Biochemist: How does a small protein grip a surface where greasy side chains lie among amides and acids, which are costly to strip of water?

Structural biologist: That is the problem at this largely helical site on peptide chain release factor N(5)-glutamine methyltransferase from Reichenbachiella. All structures and outcomes here are computed, not measured.

Biochemist: The target is: MKVIFPKETQQSILAILSLSYDIAEASSLSFLLVEHVFGWTRTSIIINSAHTPTLAQQNLLDSCLVRLQNQEPIQYIIGMADFYGRTFHVNEYTLIPRQETESLIQYIKAYQAWSQPKIADIGTGSGCIPCTLSLEMATSEVHAYDISEEALSVATQNAQALGCSSIQFHSIDILHDSLAESGFDLIVSNPPYVLQSEKNTMHANVLEHEPHLALFVEDDNPLVFYKVIARQAKTALKPGGVLFFEINEQYGNPTEGLLLSLGYHHTQIHLDIHGKDRFVSAQWG

The starting minibinder is: MFKLEIPLFKYDSPESYATIEELAKKIKENLDKRSGDKDKYKVEVEPYKDGDEIDYTLKVEERS

Predicted structure:
Amino acid sequence: MKVIFPKETQQSILAILSLSYDIAEASSLSFLLVEHVFGWTRTSIIINSAHTPTLAQQNLLDSCLVRLQNQEPIQYIIGMADFYGRTFHVNEYTLIPRQETESLIQYIKAYQAWSQPKIADIGTGSGCIPCTLSLEMATSEVHAYDISEEALSVATQNAQALGCSSIQFHSIDILHDSLAESGFDLIVSNPPYVLQSEKNTMHANVLEHEPHLALFVEDDNPLVFYKVIARQAKTALKPGGVLFFEINEQYGNPTEGLLLSLGYHHTQIHLDIHGKDRFVSAQWG
Amino acid sequence: MFKLEIPLFKYDSPESYATIEELAKKIKENLDKRSGDKDKYKVEVEPYKDGDEIDYTLKVEERS
Repeated sequence: MKVIFPKETQQSILAILSLSYDIAEASSLSFLLVEHVFGWTRTSIIINSAHTPTLAQQNLLDSCLVRLQNQEPIQYIIGMADFYGRTFHVNEYTLIPRQETESLIQYIKAYQAWSQPKIADIGTGSGCIPCTLSLEMATSEVHAYDISEEALSVATQNAQALGCSSIQFHSIDILHDSLAESGFDLIVSNPPYVLQSEKNTMHANVLEHEPHLALFVEDDNPLVFYKVIARQAKTALKPGGVLFFEINEQYGNPTEGLLLSLGYHHTQIHLDIHGKDRFVSAQWG
Repeated sequence: MFKLEIPLFKYDSPESYATIEELAKKIKENLDKRSGDKDKYKVEVEPYKDGDEIDYTLKVEERS
């Protein structure tokens, strides 16, 4: 039985991945992959003790390398993504949580003193937002909505794994159905906002592997989700309730203008960690 | 002139060879896309016997 060494193995994977990825990304992927397949840490690589791989480990490594060459995101290959210091299950039916979205949690927590808030997350995907809000705001009542039963299954799994099983998950087509629940202190949404015409500028790992329902809107109606959600939120929010959106950086002003035109007040545009417009908040009533 | 030879640690299995061939095919496709030239790179998988086992070498070579 052939023995392998962690350092040489990681370097071989890096060499293979460097044929298709830039060197910095290939390096990061190689460390993630050896951890996933073999359980090796950076410390394991330094110690560099001999290992005899199992057939299952060899098959898994090869399968992962093929998937990476197909531009599949590492998060779907591993089945896990990090968000706000926690690990979430993900698959092809859920948008991979973005680092930028973590600032949404921080802005919500800082927005006001929250006392037992009733919260809705619209378009919840993997459940990264509602699970994080439930854990960070321990007295909250959290409702999470998505059109995708497959995404809701993942979100439910995450809620169970993270100890926030009290979250109530709901299936809804927000564009055509009305929210049945009301009395919310906070409604939050990261809805689709990528134009169909922008497909050709996207990296293959997103375009070919992430769910299009979570990404795309028609070019002639770029704010469709924002408009519909904001209209429904007028009924679903308590007086003084708060609406938070994640937005495309170029739509900060248009989204703020939309909310003002619908009768919202105290609108704010918030920046992400790169100084770009990323969120819009407003109050109702 | 670029040349890369990577020994692959494999058990003797038809499934392992098919997966490695798919890997080589995808690497070739990605190299062709990045370079814009389908004749620039040669990508091969060479099996060899290592005791009672079949092992593999992934070879990537830039053509002149």

Is the variant with binder lysine 10 to serine and lysine 26 to leucine better, worse or the same?

Structural biologist: Better, by prediction, so it becomes the running best. Leu26 gives up lysine's hydrogen bond to target Asn70 but packs against Val66 as well as Gln69 and Asn70. Position 10 only grazes target Gln58 either way. Added hydrophobic contact plausibly helps, though neither replacement is tested alone.

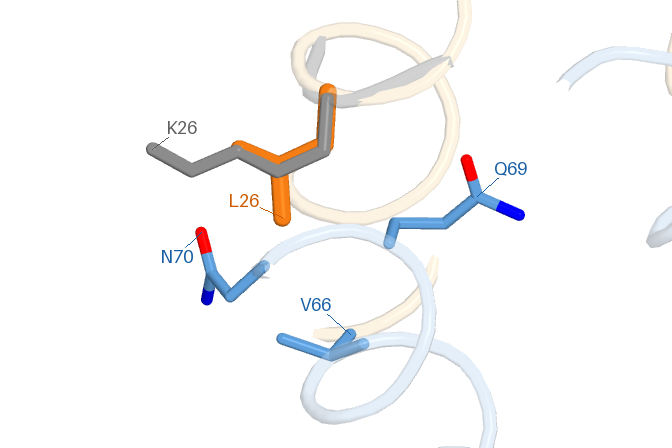
Lysine 26 to leucine beside target Val66, Gln69 and Asn70, with the old side chain gray, the new orange and target residues blue. In every panel, a dashed line is a polar contact in that particular model; a bond that most other predictions lack is treated as absent in the text.

Biochemist: Do leucine 8 to methionine and tyrosine 11 to histidine hurt or help?

Structural biologist: Neither, in the prediction, so the running best stays. Met8 settles against target Ile16, which leucine only brushes. His11 loses tyrosine's packing on target Met1, Leu55 and Gln58, and its backbone hydrogen bond to Gln58. Gain and loss may cancel.

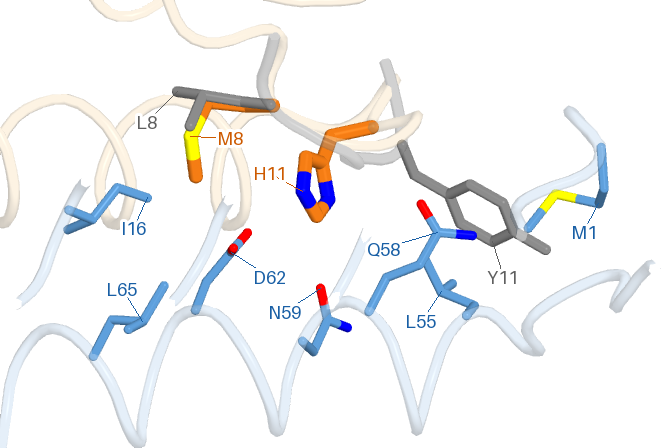
Tyrosine 11 to histidine and leucine 8 to methionine, with target Met1, Ile16, Leu55 and Gln58.

Biochemist: Take isoleucine 6 to serine, arginine 34 to tyrosine and valine 60 to methionine. Does binding drop?

Structural biologist: Yes, predicted binding drops sharply, and no reliable pose emerges. In the running best, Ile6 covers target Ser12, Ala15 and Ile16, while Arg34 hydrogen-bonds to the backbone of target Leu19 and Val60 rests against that residue. Serine is probably too small and polar to substitute, but any of the three could be responsible.

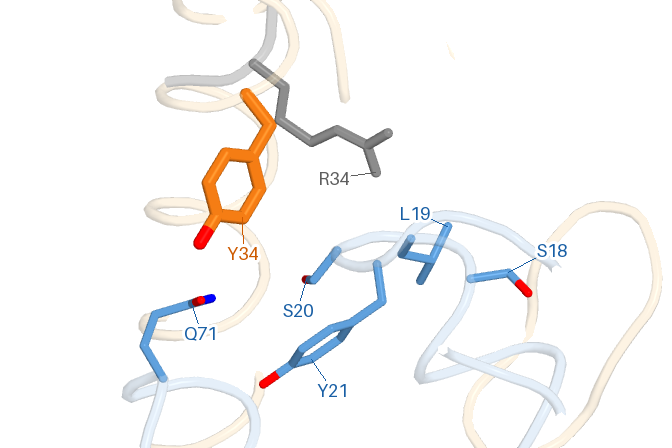
Arginine 34 to tyrosine, overlaid on the earlier pose, near target Leu19 and Ser20.

Biochemist: I need something at least as good as the running best. Do tyrosine 11 to phenylalanine, arginine 34 to glutamate and leucine 58 to methionine clear that bar?

Structural biologist: No, the prediction falls short. Phe11 keeps target Leu55 and Gln58 and trades Met1 for Pro53 and Thr54. Glu34 cannot donate arginine's hydrogen bond and makes no lasting contact, nor does Met58. Binder Phe2 and Leu31 also leave target Leu19, suggesting that this end loosens.

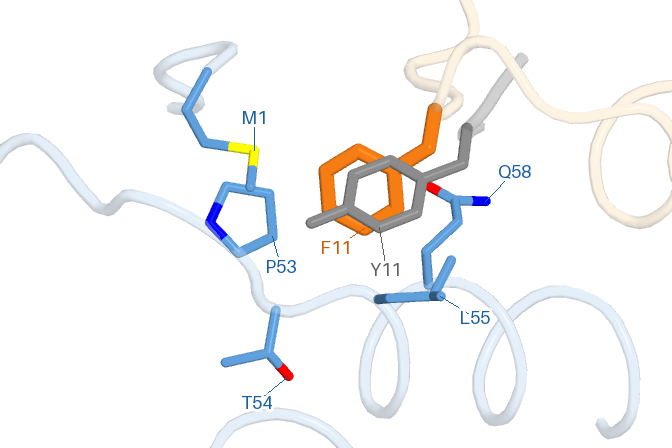
Tyrosine 11 to phenylalanine among target Met1, Pro53, Thr54, Leu55 and Gln58.

Biochemist: What happens with leucine 4 to methionine, phenylalanine 9 to isoleucine and leucine 26 to glutamate?

Structural biologist: Binding likely goes down. Met4 adds target Ala15, and Ile9 trades target Thr9 for Phe38, Gln58 and Leu61. Glu26, however, keeps only target Gln69, losing Val66 and Asn70. A carboxylate probably suits that patch poorly.

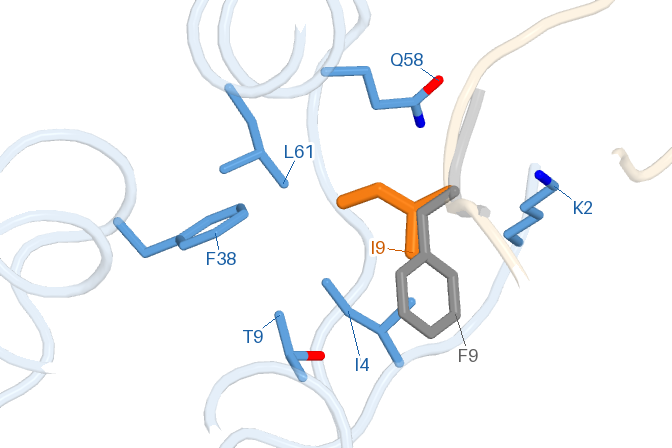
Phenylalanine 9 to isoleucine among target Ile4, Thr9, Phe38, Gln58 and Leu61.

Biochemist: What do phenylalanine 9, tyrosine 11 and arginine 34, each to histidine, do to affinity?

Structural biologist: They lower predicted affinity greatly, leaving the pose uncertain. Phe9's packing on target Ile4 and Thr9, Tyr11's contacts and Arg34's hydrogen bond are all at stake. His11 appears in an earlier neutral variant, so suspicion falls more on the other two.

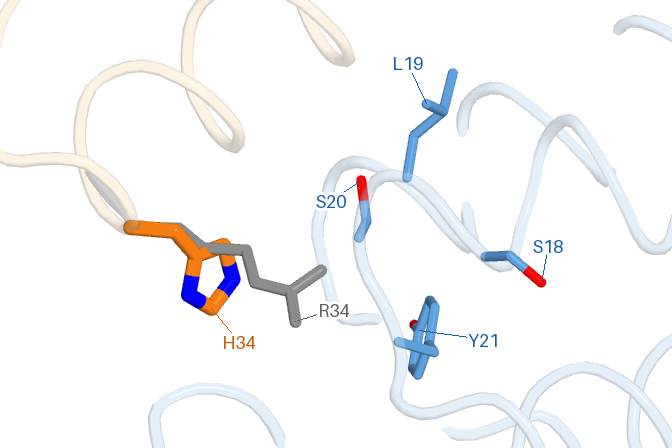
Arginine 34 to histidine, overlaid on the earlier pose, near target Leu19 and Ser20.

Biochemist: Are isoleucine 6 to phenylalanine and phenylalanine 9 to arginine better, worse or the same?

Structural biologist: Worse, as modelled. Phe6 keeps target Ile16 and reaches Leu65 but loses Ser12 and Ala15. Arg9 leaves target Ile4 and Thr9 for Gln58. The ring may fit awkwardly, and a charged group is probably a poor partner for Ile4.

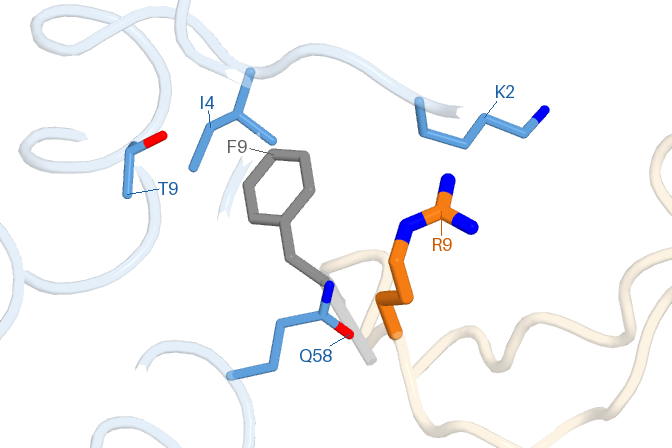
Phenylalanine 9 to arginine near target Ile4, Thr9 and Gln58.

Biochemist: Do leucine 4 to glutamine and threonine 19 to leucine hurt or help?

Structural biologist: They help predicted binding, giving a new running best. Binder Leu19 spans target Asn59, Asp62 and Ser63, where threonine meets only Asp62. Even polar residues offer carbon to pack against, and that coverage may outweigh Gln4's fainter contact with target Leu19.

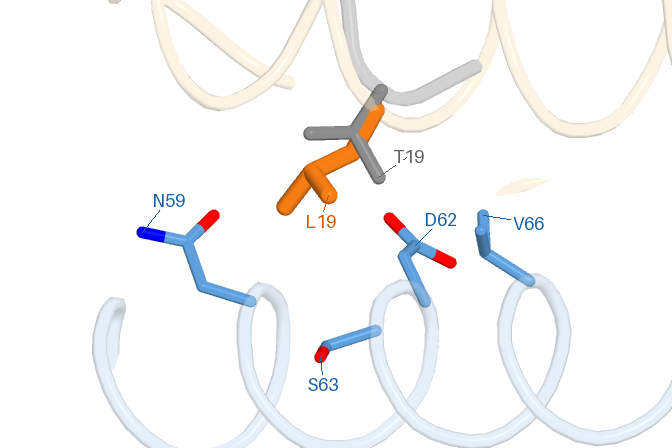
Threonine 19 to leucine beside target Asn59, Asp62, Ser63 and Val66.

Biochemist: With leucine 31 to phenylalanine and arginine 34 to histidine, does binding drop?

Structural biologist: Yes, steeply, by prediction. Phe31 packs on target Leu19, which leucine now hardly reaches, but His34 loses the hydrogen bond to its backbone, perhaps being too short. Binder Val60 also loses target Leu19, so the new ring may crowd its neighbours.

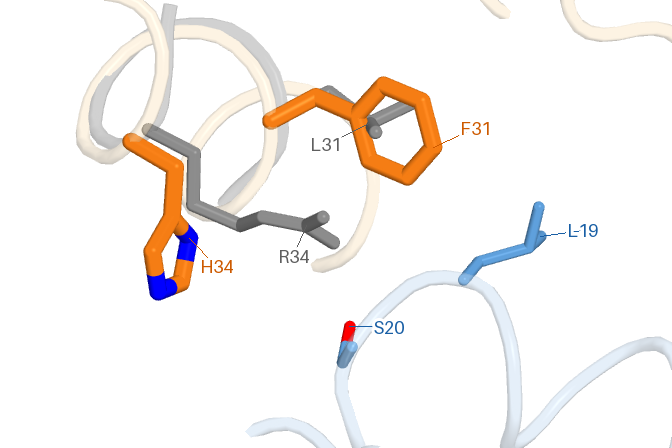
Arginine 34 to histidine and leucine 31 to phenylalanine beside target Leu19 and Ser20.

Biochemist: Do leucine 19 to glutamine, isoleucine 27 to leucine and aspartate 55 to asparagine at least match the running best?

Structural biologist: No, they are predicted to fall short. Gln19 hydrogen-bonds to the backbone of target Asn59 but packs only on Asp62. Leu27 keeps target Leu19 and loses Gln69. Neutral Asn55 forfeits the salt bridge with target Lys2. One new hydrogen bond apparently cannot repay all that.

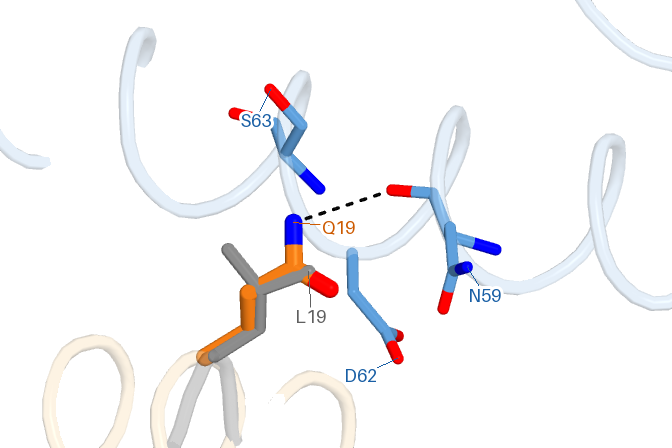
Leucine 19 to glutamine beside target Asn59, Asp62 and Ser63.

Biochemist: What happens with serine 13 to threonine, alanine 18 to glutamate and glutamate 22 to lysine?

Structural biologist: Binding likely goes up, and this becomes the running best. The direct contacts explain little: Thr13 grazes target Leu55, Glu18 has no steady target partner, and Lys22 lies against target Val66 as glutamate does. Glu18 and Lys22, a helical turn apart, might stabilize each other. Elsewhere, binder Phe9 and Tyr11 gain hydrogen bonds to target Gln58 and Pro53, respectively.

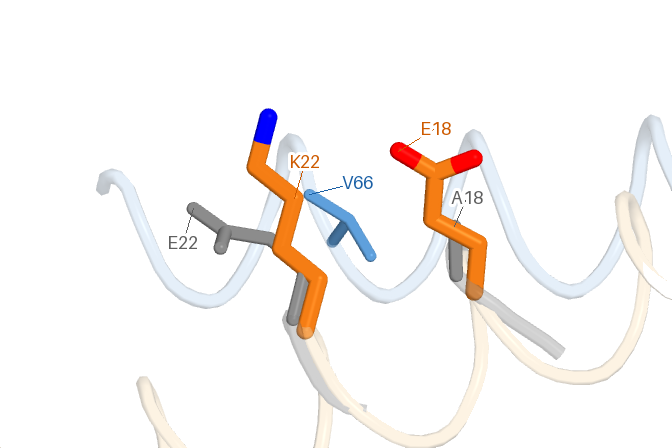
Glutamate 22 to lysine and alanine 18 to glutamate, with target Val66.

Biochemist: What do phenylalanine 2 to tyrosine and leucine 19 to methionine do to affinity?

Structural biologist: They lower computed affinity substantially. Tyr2 loses phenylalanine's packing on target Leu19, perhaps because its hydroxyl prefers water. Met19 keeps target Asp62 and Ser63 but shifts from Asn59 to Val66, and binder Ser10 loses its hydrogen bond to Asp62.

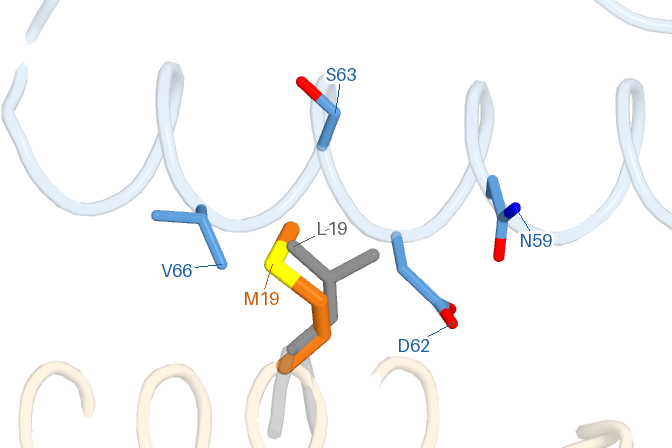
Leucine 19 to methionine beside target Asn59, Asp62, Ser63 and Val66.

Biochemist: Are serine 16 to proline, leucine 23 to valine and isoleucine 27 to valine better, worse or the same?

Structural biologist: Far worse, by prediction. Pro16 loses serine's hydrogen bond to target Asn59. Val23 still meets target Leu65 and Val66, and Val27 still meets target Leu19 and Gln69, but these smaller side chains may fill the space less well and favor a helix less.

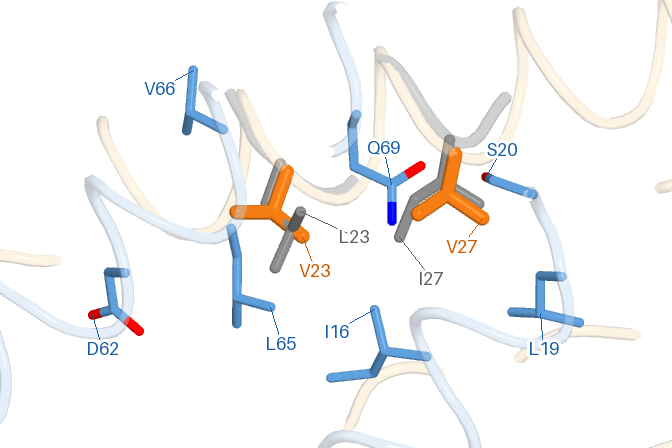
Leucine 23 and isoleucine 27, each to valine, near target Leu19, Leu65, Val66 and Gln69.

Biochemist: Do leucine 8 to lysine and leucine 26 to arginine hurt or help?

Structural biologist: They hurt predicted binding badly. Lys8 loses leucine's light touch on target Ile16. Arg26 hydrogen-bonds to target Asn70 but abandons Val66, resembling the original lysine. Binder Phe9 and Ser10 also lose hydrogen bonds, so the damage may extend into their loop.

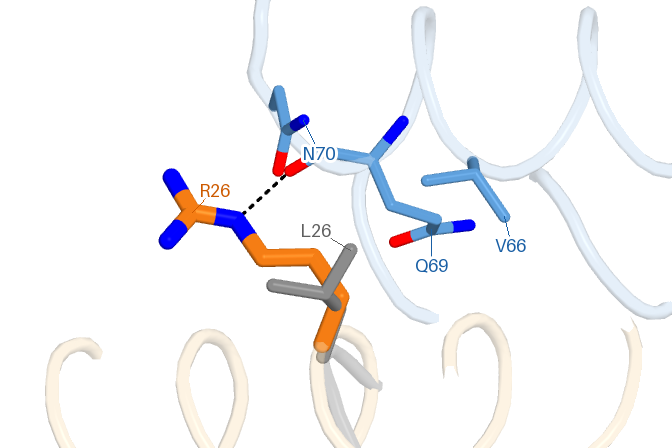
Leucine 26 to arginine beside target Val66, Gln69 and Asn70.

Biochemist: Which design is best overall?

Structural biologist: The one carrying Gln4, Ser10, Thr13, Glu18, Leu19, Lys22 and Leu26. It has a confident modelled interface and is predicted to bind far better than the start.

Its sequence is: MFKQEIPLFSYDTPESYELIEKLAKLIKENLDKRSGDKDKYKVEVEPYKDGDEIDYTLKVEERS

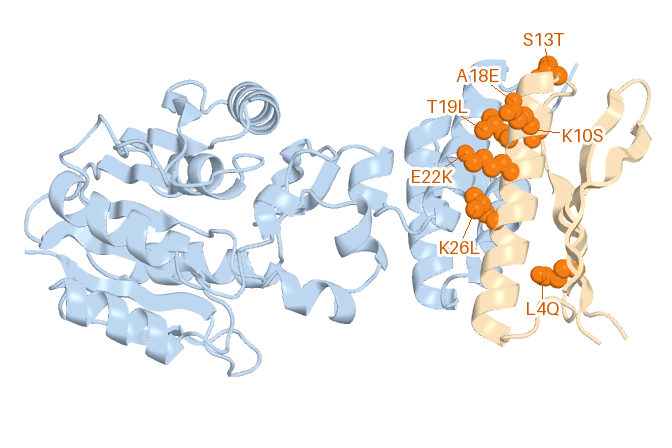
The final complex, with the target pale blue, the binder pale orange and side chains differing from the start as orange spheres.

Biochemist: What does this target want from a binder?

Structural biologist: Since the replacements come in groups, each preference is an inference. The predictions favor sizeable aliphatic side chains along the binder's helix: Leu19 over target Asn59, Asp62 and Ser63, Leu23 and Leu26 around target Val66, and Ile27 against target Leu19. They also favor Ile6 against target Ile16, Phe9 against target Ile4, and Phe2 against target Leu19.

Polar contacts worth keeping are binder Arg34 to the backbone of target Leu19, binder Ser16 to target Asn59, and binder Asp55 to target Lys2. The predictions argue against charge at binder positions 9 and 26, shrinking the helix's packing residues, and trading hydrophobic coverage for a lone hydrogen bond.